Designing a nanobody against an HTH crp-type domain

A site built from helices and short loops poses an awkward chemical problem. Most helical backbone groups are already hydrogen bonded, so a binder has to work largely with side chains, covering the greasy ones without burying polar ones unpartnered. Here the target is an HTH crp-type domain-containing protein from a Bacteroidota bacterium, possibly just one domain of it, and the binder is a 114-residue nanobody.

Target sequence: MFGFNIIKRYCDQNTDLLGTLHTILYNQINGRMATTLLYIDSFKQDYPEIFQLLSRKDIANFAGTSTESAVKLLKTVEKDGLIQLIEKNISIINYEALTEISKRG

Starting nanobody: QVQLQESGGGLVQAGGSLRLSCAASGSSIRNLPVGWYRQAPGKQREFVAISYSERTKYAGSVKGRFTISRDNAKNTVYLQMNSLEPEDTAVYYCNVFQNGVAYWGQGTQVTVSA

Backbone model:
Amino acid sequence: MFGFNIIKRYCDQNTDLLGTLHTILYNQINGRMATTLLYIDSFKQDYPEIFQLLSRKDIANFAGTSTESAVKLLKTVEKDGLIQLIEKNISIINYEALTEISKRG
Amino acid sequence: QVQLQESGGGLVQAGGSLRLSCAASGSSIRNLPVGWYRQAPGKQREFVAISYSERTKYAGSVKGRFTISRDNAKNTVYLQMNSLEPEDTAVYYCNVFQNGVAYWGQGTQVTVSA
Repeated sequence: MFGFNIIKRYCDQNTDLLGTLHTILYNQINGRMATTLLYIDSFKQDYPEIFQLLSRKDIANFAGTSTESAVKLLKTVEKDGLIQLIEKNISIINYEALTEISKRG
Repeated sequence: QVQLQESGGGLVQAGGSLRLSCAASGSSIRNLPVGWYRQAPGKQREFVAISYSERTKYAGSVKGRFTISRDNAKNTVYLQMNSLEPEDTAVYYCNVFQNGVAYWGQGTQVTVSA
């Protein structure tokens, strides 16, 4: 396992450093899920409800993981404020952070 | 790691047909999401077709005219393009999504003349 610090030049908001590091490590574990979400998002221009059309099993298969793991990962990414889960729909909240996580793999 | 090479592009008159091929190597594309995208000059790359889990989806502008298919024995993806229009002029890219990673070919030019 490995870590990734999110560094903001202007914002050392007295963030709990240990909690922040735990979140970054967990997000890097989710790099394949981040890439998968961005990949699916690329279809939304023609299929605005694309996330509603794909099952959690479909999303898991794209990411190369089990359905159970995909569900847990999605809930974790939501808890971190990067996406919002509304029924079957997934809204990307923070594209920049999600993109950075996808690059860390 | 999968590598992709598109072919079959060229110049064709409006109303004509072309079949694009995307040969994959390094890994089997069986059971993987595979797709076609295109990029016209000065525009962003846009979705054309995707095949996944025995399903296919198409962009509205090509539905009914384009067909994505696979030949798993040849590890190859195809895009049959019928009733071509000048607006279909673009570089066409194939794509395979494997274990959270998107792999892209180098593209093949399709030019449709009036």

Every structure and outcome here is computed, with nothing measured in a lab. Each trial makes a substitution in the best design so far and is judged against it. The starting design has no reliably predicted pose, so its contacts are unknown.

Trial 1 is I50E in CDR2, and predicted affinity probably sinks below that of the starting design. A hydrophobic side chain becomes a carboxylate, which is costly to bury. Neither version docks reliably, though, so no contact explains the loss. The isoleucine stays.

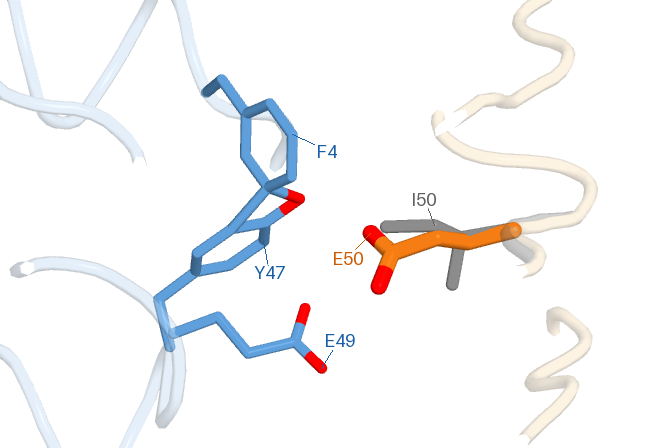
I50E near target F4, Y47 and E49, with the old binder laid onto the new pose (old side chain gray, new one orange, target residues blue). Only one of the repeated predictions is pictured each time, with dashes for its possible hydrogen bonds; some don't hold up in repeat predictions, and the text doesn't count them.

Trial 2 tests A59G in CDR2: a probable wash for predicted binding. Removing the methyl group frees up the backbone, and the glycine only grazes target D46. That glancing contact brings no evident benefit, and the alanine is kept.

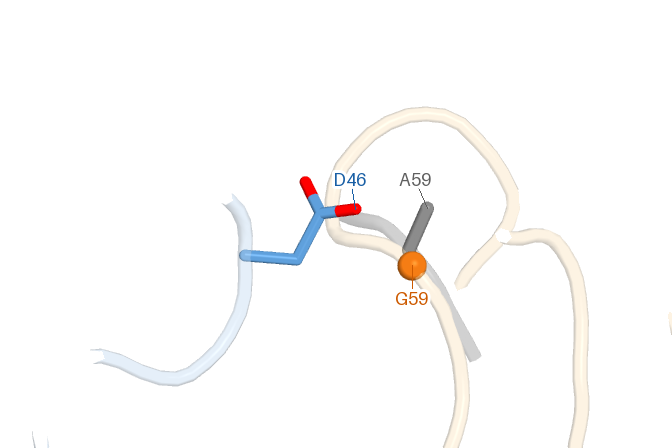
A59G beside target D46.

Trial 3, Y52F in CDR2, seems to hurt modelled binding. The ring remains and its hydroxyl goes, but without a dependable pose on either side, I can't point to a lost partner. The tyrosine stays.

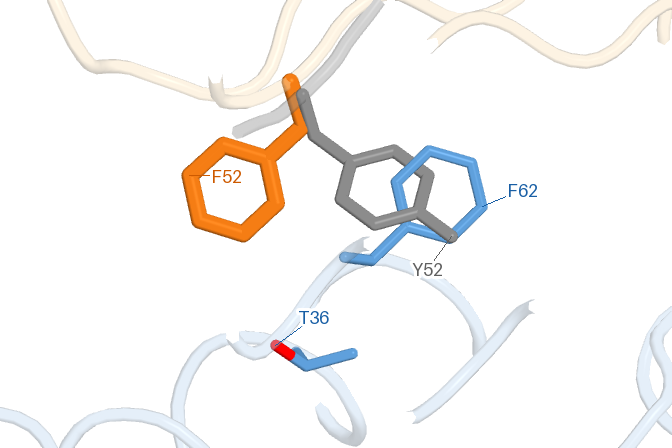
Y52F with target T36 and F62, the old binder laid onto the new pose.

In trial 4, F97Y in CDR3, expected affinity probably falls below the starting level. The added hydroxyl makes the ring longer and more polar. The binder's placement is still uncertain, so the cause is unclear, and the substitution is dropped.

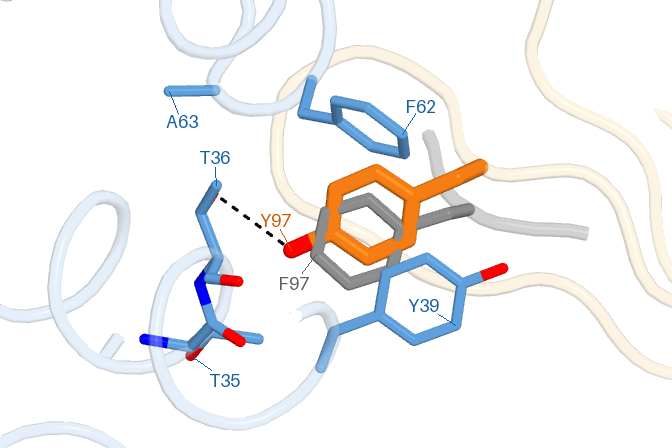
F97Y among target T35, T36, Y39, F62 and A63.

Trial 5 tries F97V: a probable impairment of computed binding. Valine is hydrophobic too, but it is short and branches close to the backbone. Lost reach could matter, although there is no settled pose to check that against. The phenylalanine is retained.

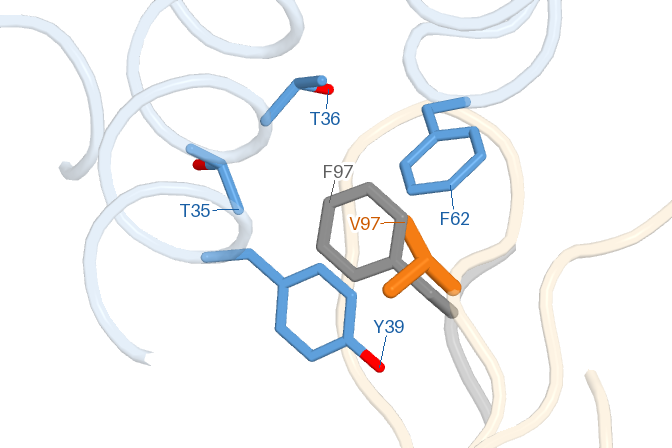
F97V with target T35, T36, Y39 and F62.

Trial 6, Y52R, appears to weaken predicted binding. A flexible, positively charged side chain replaces the aromatic one, and the binder still finds no clear placement. Contacts offer no explanation, and the starting design stands.

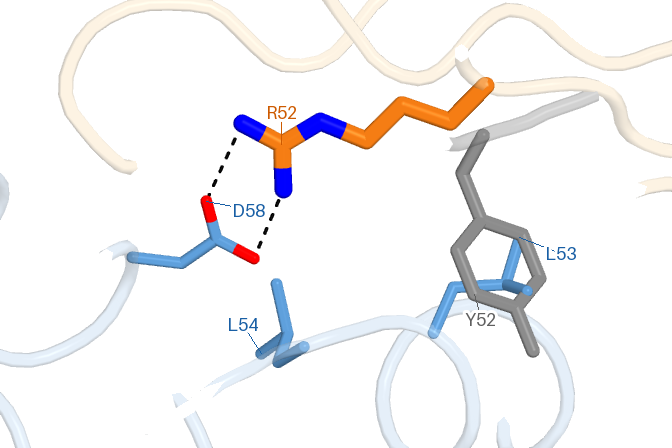
Y52R near target L53, L54 and D58, with the old binder superimposed on the new pose.

With F97I in trial 7, modelled affinity probably drops below that of the start. Neither pose is trustworthy. Since tyrosine, valine and isoleucine all fare worse, I infer that this position prefers a flat, fully nonpolar ring, and binder F97 stays.

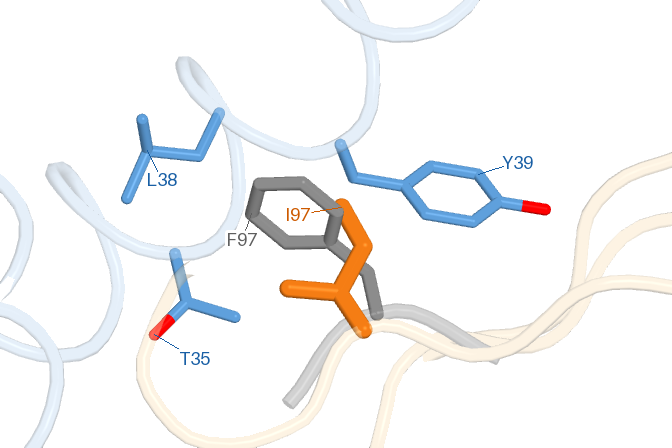
F97I near target T35, L38 and Y39, the old binder laid onto the new pose.

Trial 8 brings K57L in CDR2: a probable improvement in predicted binding. The binder now takes a defined pose, with its L57 resting against target Y47. Leucine can cover an aromatic ring without the cost of stripping water from lysine's charge, which plausibly explains the gain. K57L is carried forward in the best design so far.

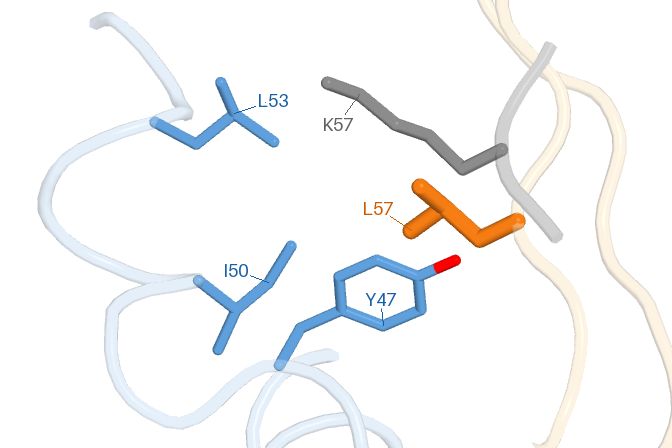
K57L with target Y47, I50 and L53.

Trial 9, P33F in CDR1, seems neutral for computed binding. The proline sits against target F62, while phenylalanine keeps that contact and also reaches target Y39 and F43. The broader contact brings no clear reward, perhaps because losing proline's rigidity offsets it. The proline is kept.

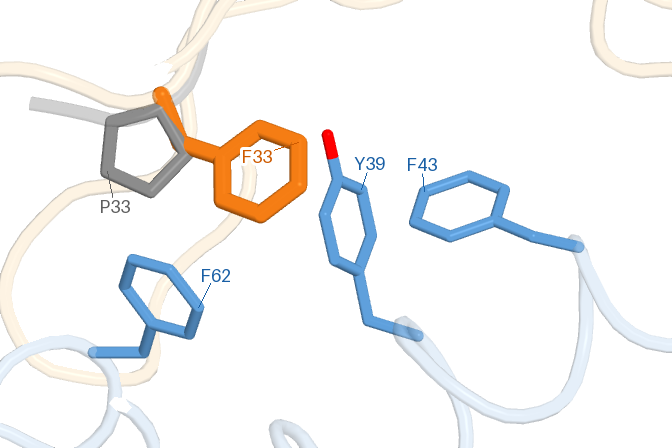
P33F among target Y39, F43 and F62.

Trial 10 repeats Y52F, now alongside K57L, and predicted affinity probably stays level with the best design so far. Tyrosine lies against target F62, and phenylalanine touches both target L54 and F62. The hydroxyl looks dispensable here, although removing it was unfavorable in trial 3, so a substitution's effect can depend on its background. The tyrosine remains.

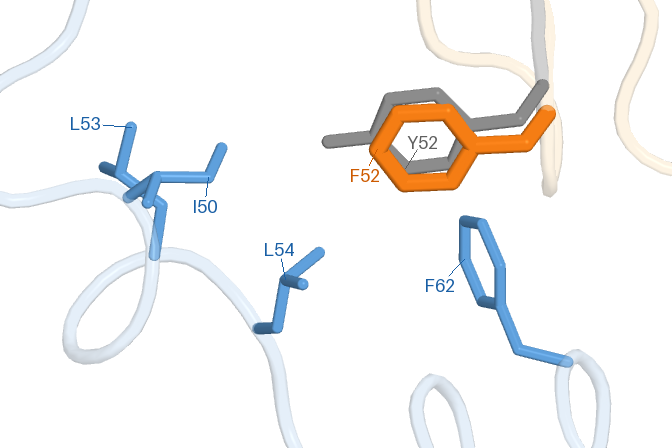
Y52F with target I50, L53, L54 and F62.

Trial 11 tests G100Y in CDR3: probably a large impairment of modelled binding. The glycine makes a backbone-to-backbone hydrogen bond with target F62, whereas the tyrosine variant has no reliable pose at all. Such a close approach of the main chains may leave no room for a ring. The substitution is discarded.

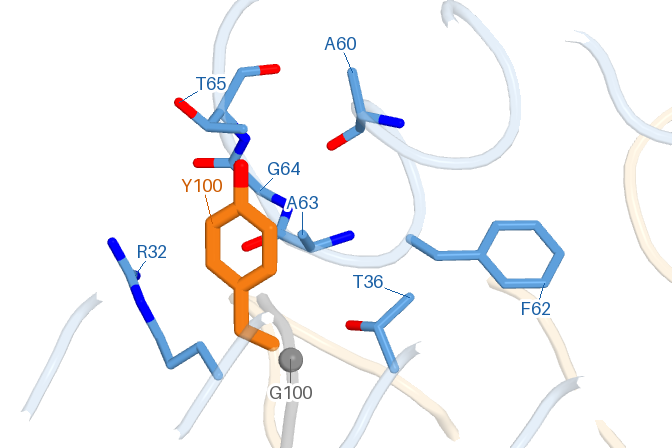
G100Y laid onto the earlier design's pose, near target R32, T36, F62, A63 and G64.

Trial 12, G100D, seems to hurt predicted binding badly. Again the defined pose disappears, along with any evidence of the bond to target F62. Aspartate is much smaller than tyrosine and chemically very different, so the shared outcome suggests that the loop needs glycine's tiny size or its unusual backbone angles. Binder G100 stays.

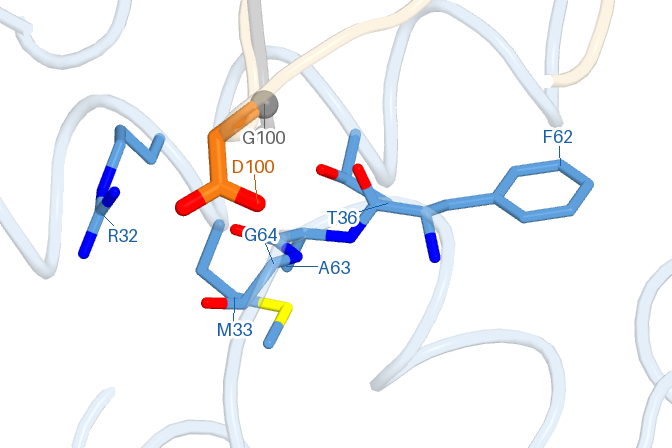
G100D laid onto the earlier design's pose, near target R32, M33, T36 and F62.

In trial 13, I50P, computed affinity probably sinks below the best design so far. Binder I50 lies against target Y39 and F43, but proline reaches only F43. Elsewhere, binder F47 gains contact with target Y47 and binder S53 hydrogen bonds to target D58, while binder N99 leaves target G64. The gains apparently fail to cover the lost packing, and proline may also distort the local backbone. The isoleucine is kept.

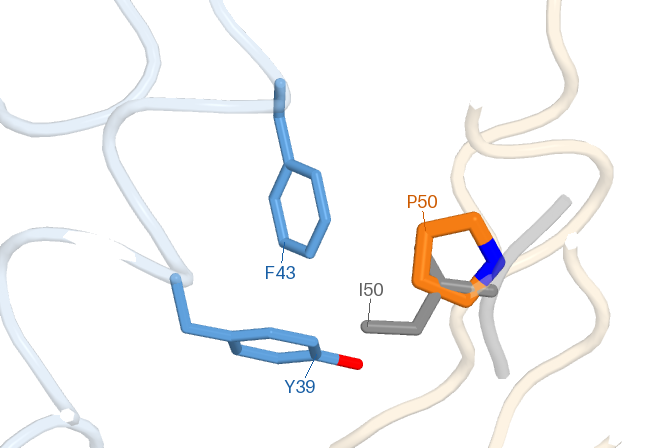
I50P beside target Y39 and F43.

Trial 14 tries Y58P in CDR2: probably a large improvement in predicted binding. Both residues hydrogen bond to target Y47 through their backbone, so the contact changes lie elsewhere. Binder P33 now meets target Y39, and binder framework residue F47 meets target D46 and Y47, while binder N95 loses its hydrogen bond to target Y39. My inference is that proline holds this stretch in a shape that seats the surrounding surface better. Y58P joins K57L in the best design so far.

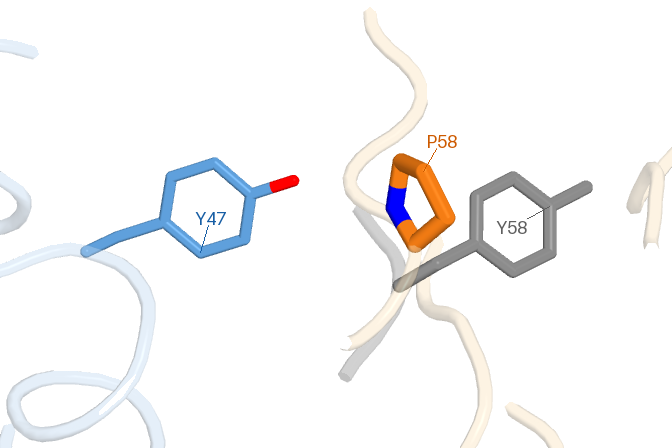
Y58P beside target Y47.

Trial 15, P58S, appears to weaken modelled binding sharply. Serine keeps the backbone bond to target Y47, but binder P33 loses target Y39, binder F47 loses target D46, and binder N99 loses its backbone bond to target F62. Hydrogen bonds gained from binder S53 to target D58 and binder N95 to target Y39 do not compensate. With both tyrosine and serine far behind proline, backbone restraint is a likelier explanation than small size. The proline stays.

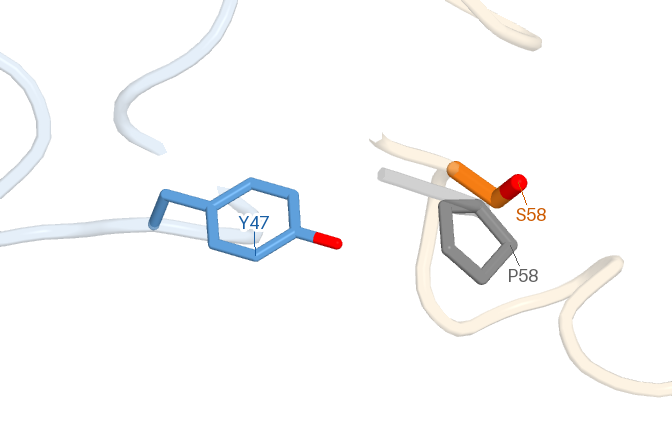
P58S beside target Y47.

With F97L in trial 16, expected affinity probably falls below the best design so far. Phenylalanine spans target T35, T36, Y39 and F62. Leucine holds on to the aromatic residues but misses the threonines, and the backbone bond from binder N99 to target F62 also goes. This fits the earlier hint that the position wants the breadth of a plain phenyl ring, which is retained.

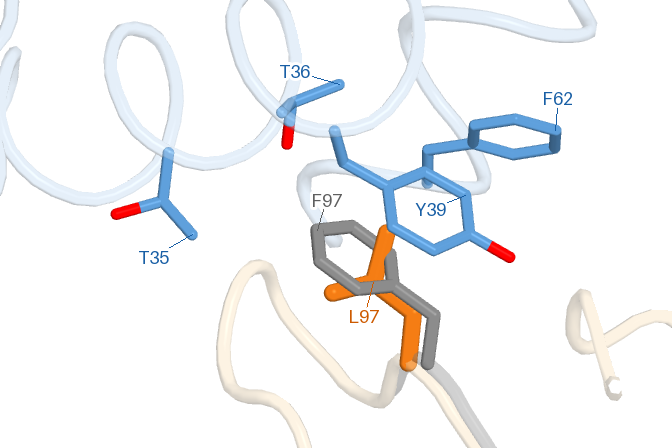
F97L among target T35, T36, Y39 and F62.

Trial 17 tests A102L in CDR3: a probable improvement in computed binding. Alanine makes no consistent contact, whereas leucine reaches target Y39. Binder Y52 also gains a hydrogen bond to the backbone of target L53, and binder L57 settles against that same leucine. In exchange, binder F47 loses target Y47, binder N99 loses target G64, and binder G100 loses its backbone bond to target F62. The added hydrophobic cover and new bond plausibly outweigh those losses, and A102L is kept.

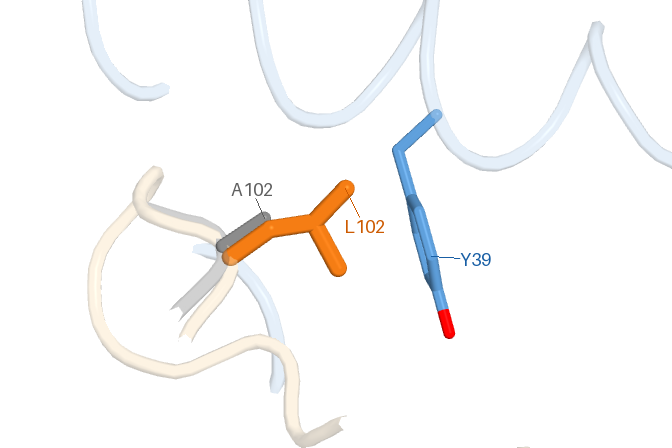
A102L beside target Y39.

The best design overall is K57L+Y58P+A102L. It is predicted to bind far better than the start, and its interface is modelled with confidence.

Final nanobody: QVQLQESGGGLVQAGGSLRLSCAASGSSIRNLPVGWYRQAPGKQREFVAISYSERTLPAGSVKGRFTISRDNAKNTVYLQMNSLEPEDTAVYYCNVFQNGVLYWGQGTQVTVSA

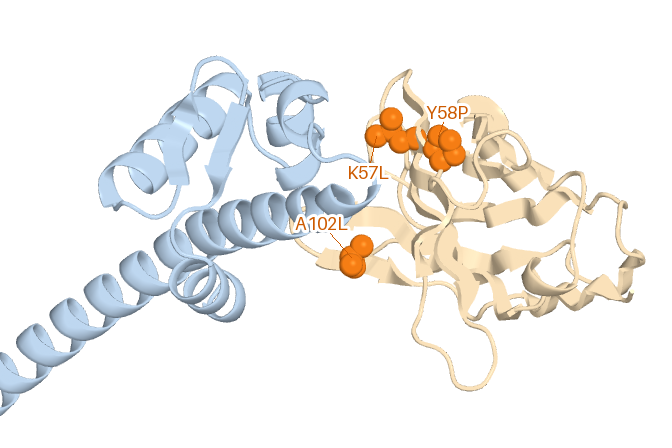
The whole final complex, with the target pale blue, the binder pale orange and the side chains that differ from the start as orange spheres.

What the predictions favor on this target is hydrophobic cover for its aromatic residues. In CDR3, that means phenylalanine at binder position 97, spanning target T35, T36, Y39 and F62, and leucine at 102 against target Y39. In CDR2, it means isoleucine at 50 against target F43 and leucine at 57 against target Y47 and L53. Binder Y52 supplies a ring over target L54, D58 and F62, plus a hydrogen bond to the backbone of target L53. Around these, binder P33 covers target Y39 and F62, binder F47 meets target F43 and D46, and binder N31 touches target N61.

The largest predicted effects come at positions that probably set backbone shape: proline is favored at binder 58 and glycine at binder 100, although the glycine was only tested before its bond to the target was lost. Most of the final hydrogen bonding uses the binder's main chain, from P58 to target Y47, G60 to target D46 and N99 to target F62.

The predictions argue against tyrosine or aspartate at binder 100, serine or tyrosine at 58, aliphatic residues or tyrosine at 97, glutamate or proline at 50, and lysine at 57. Arginine at 52 is also disfavored, at least in the starting background. Extra contacts alone are not enough, as P33F shows, and the favored designs pair well-fitting nonpolar side chains with a backbone that can hold them in place.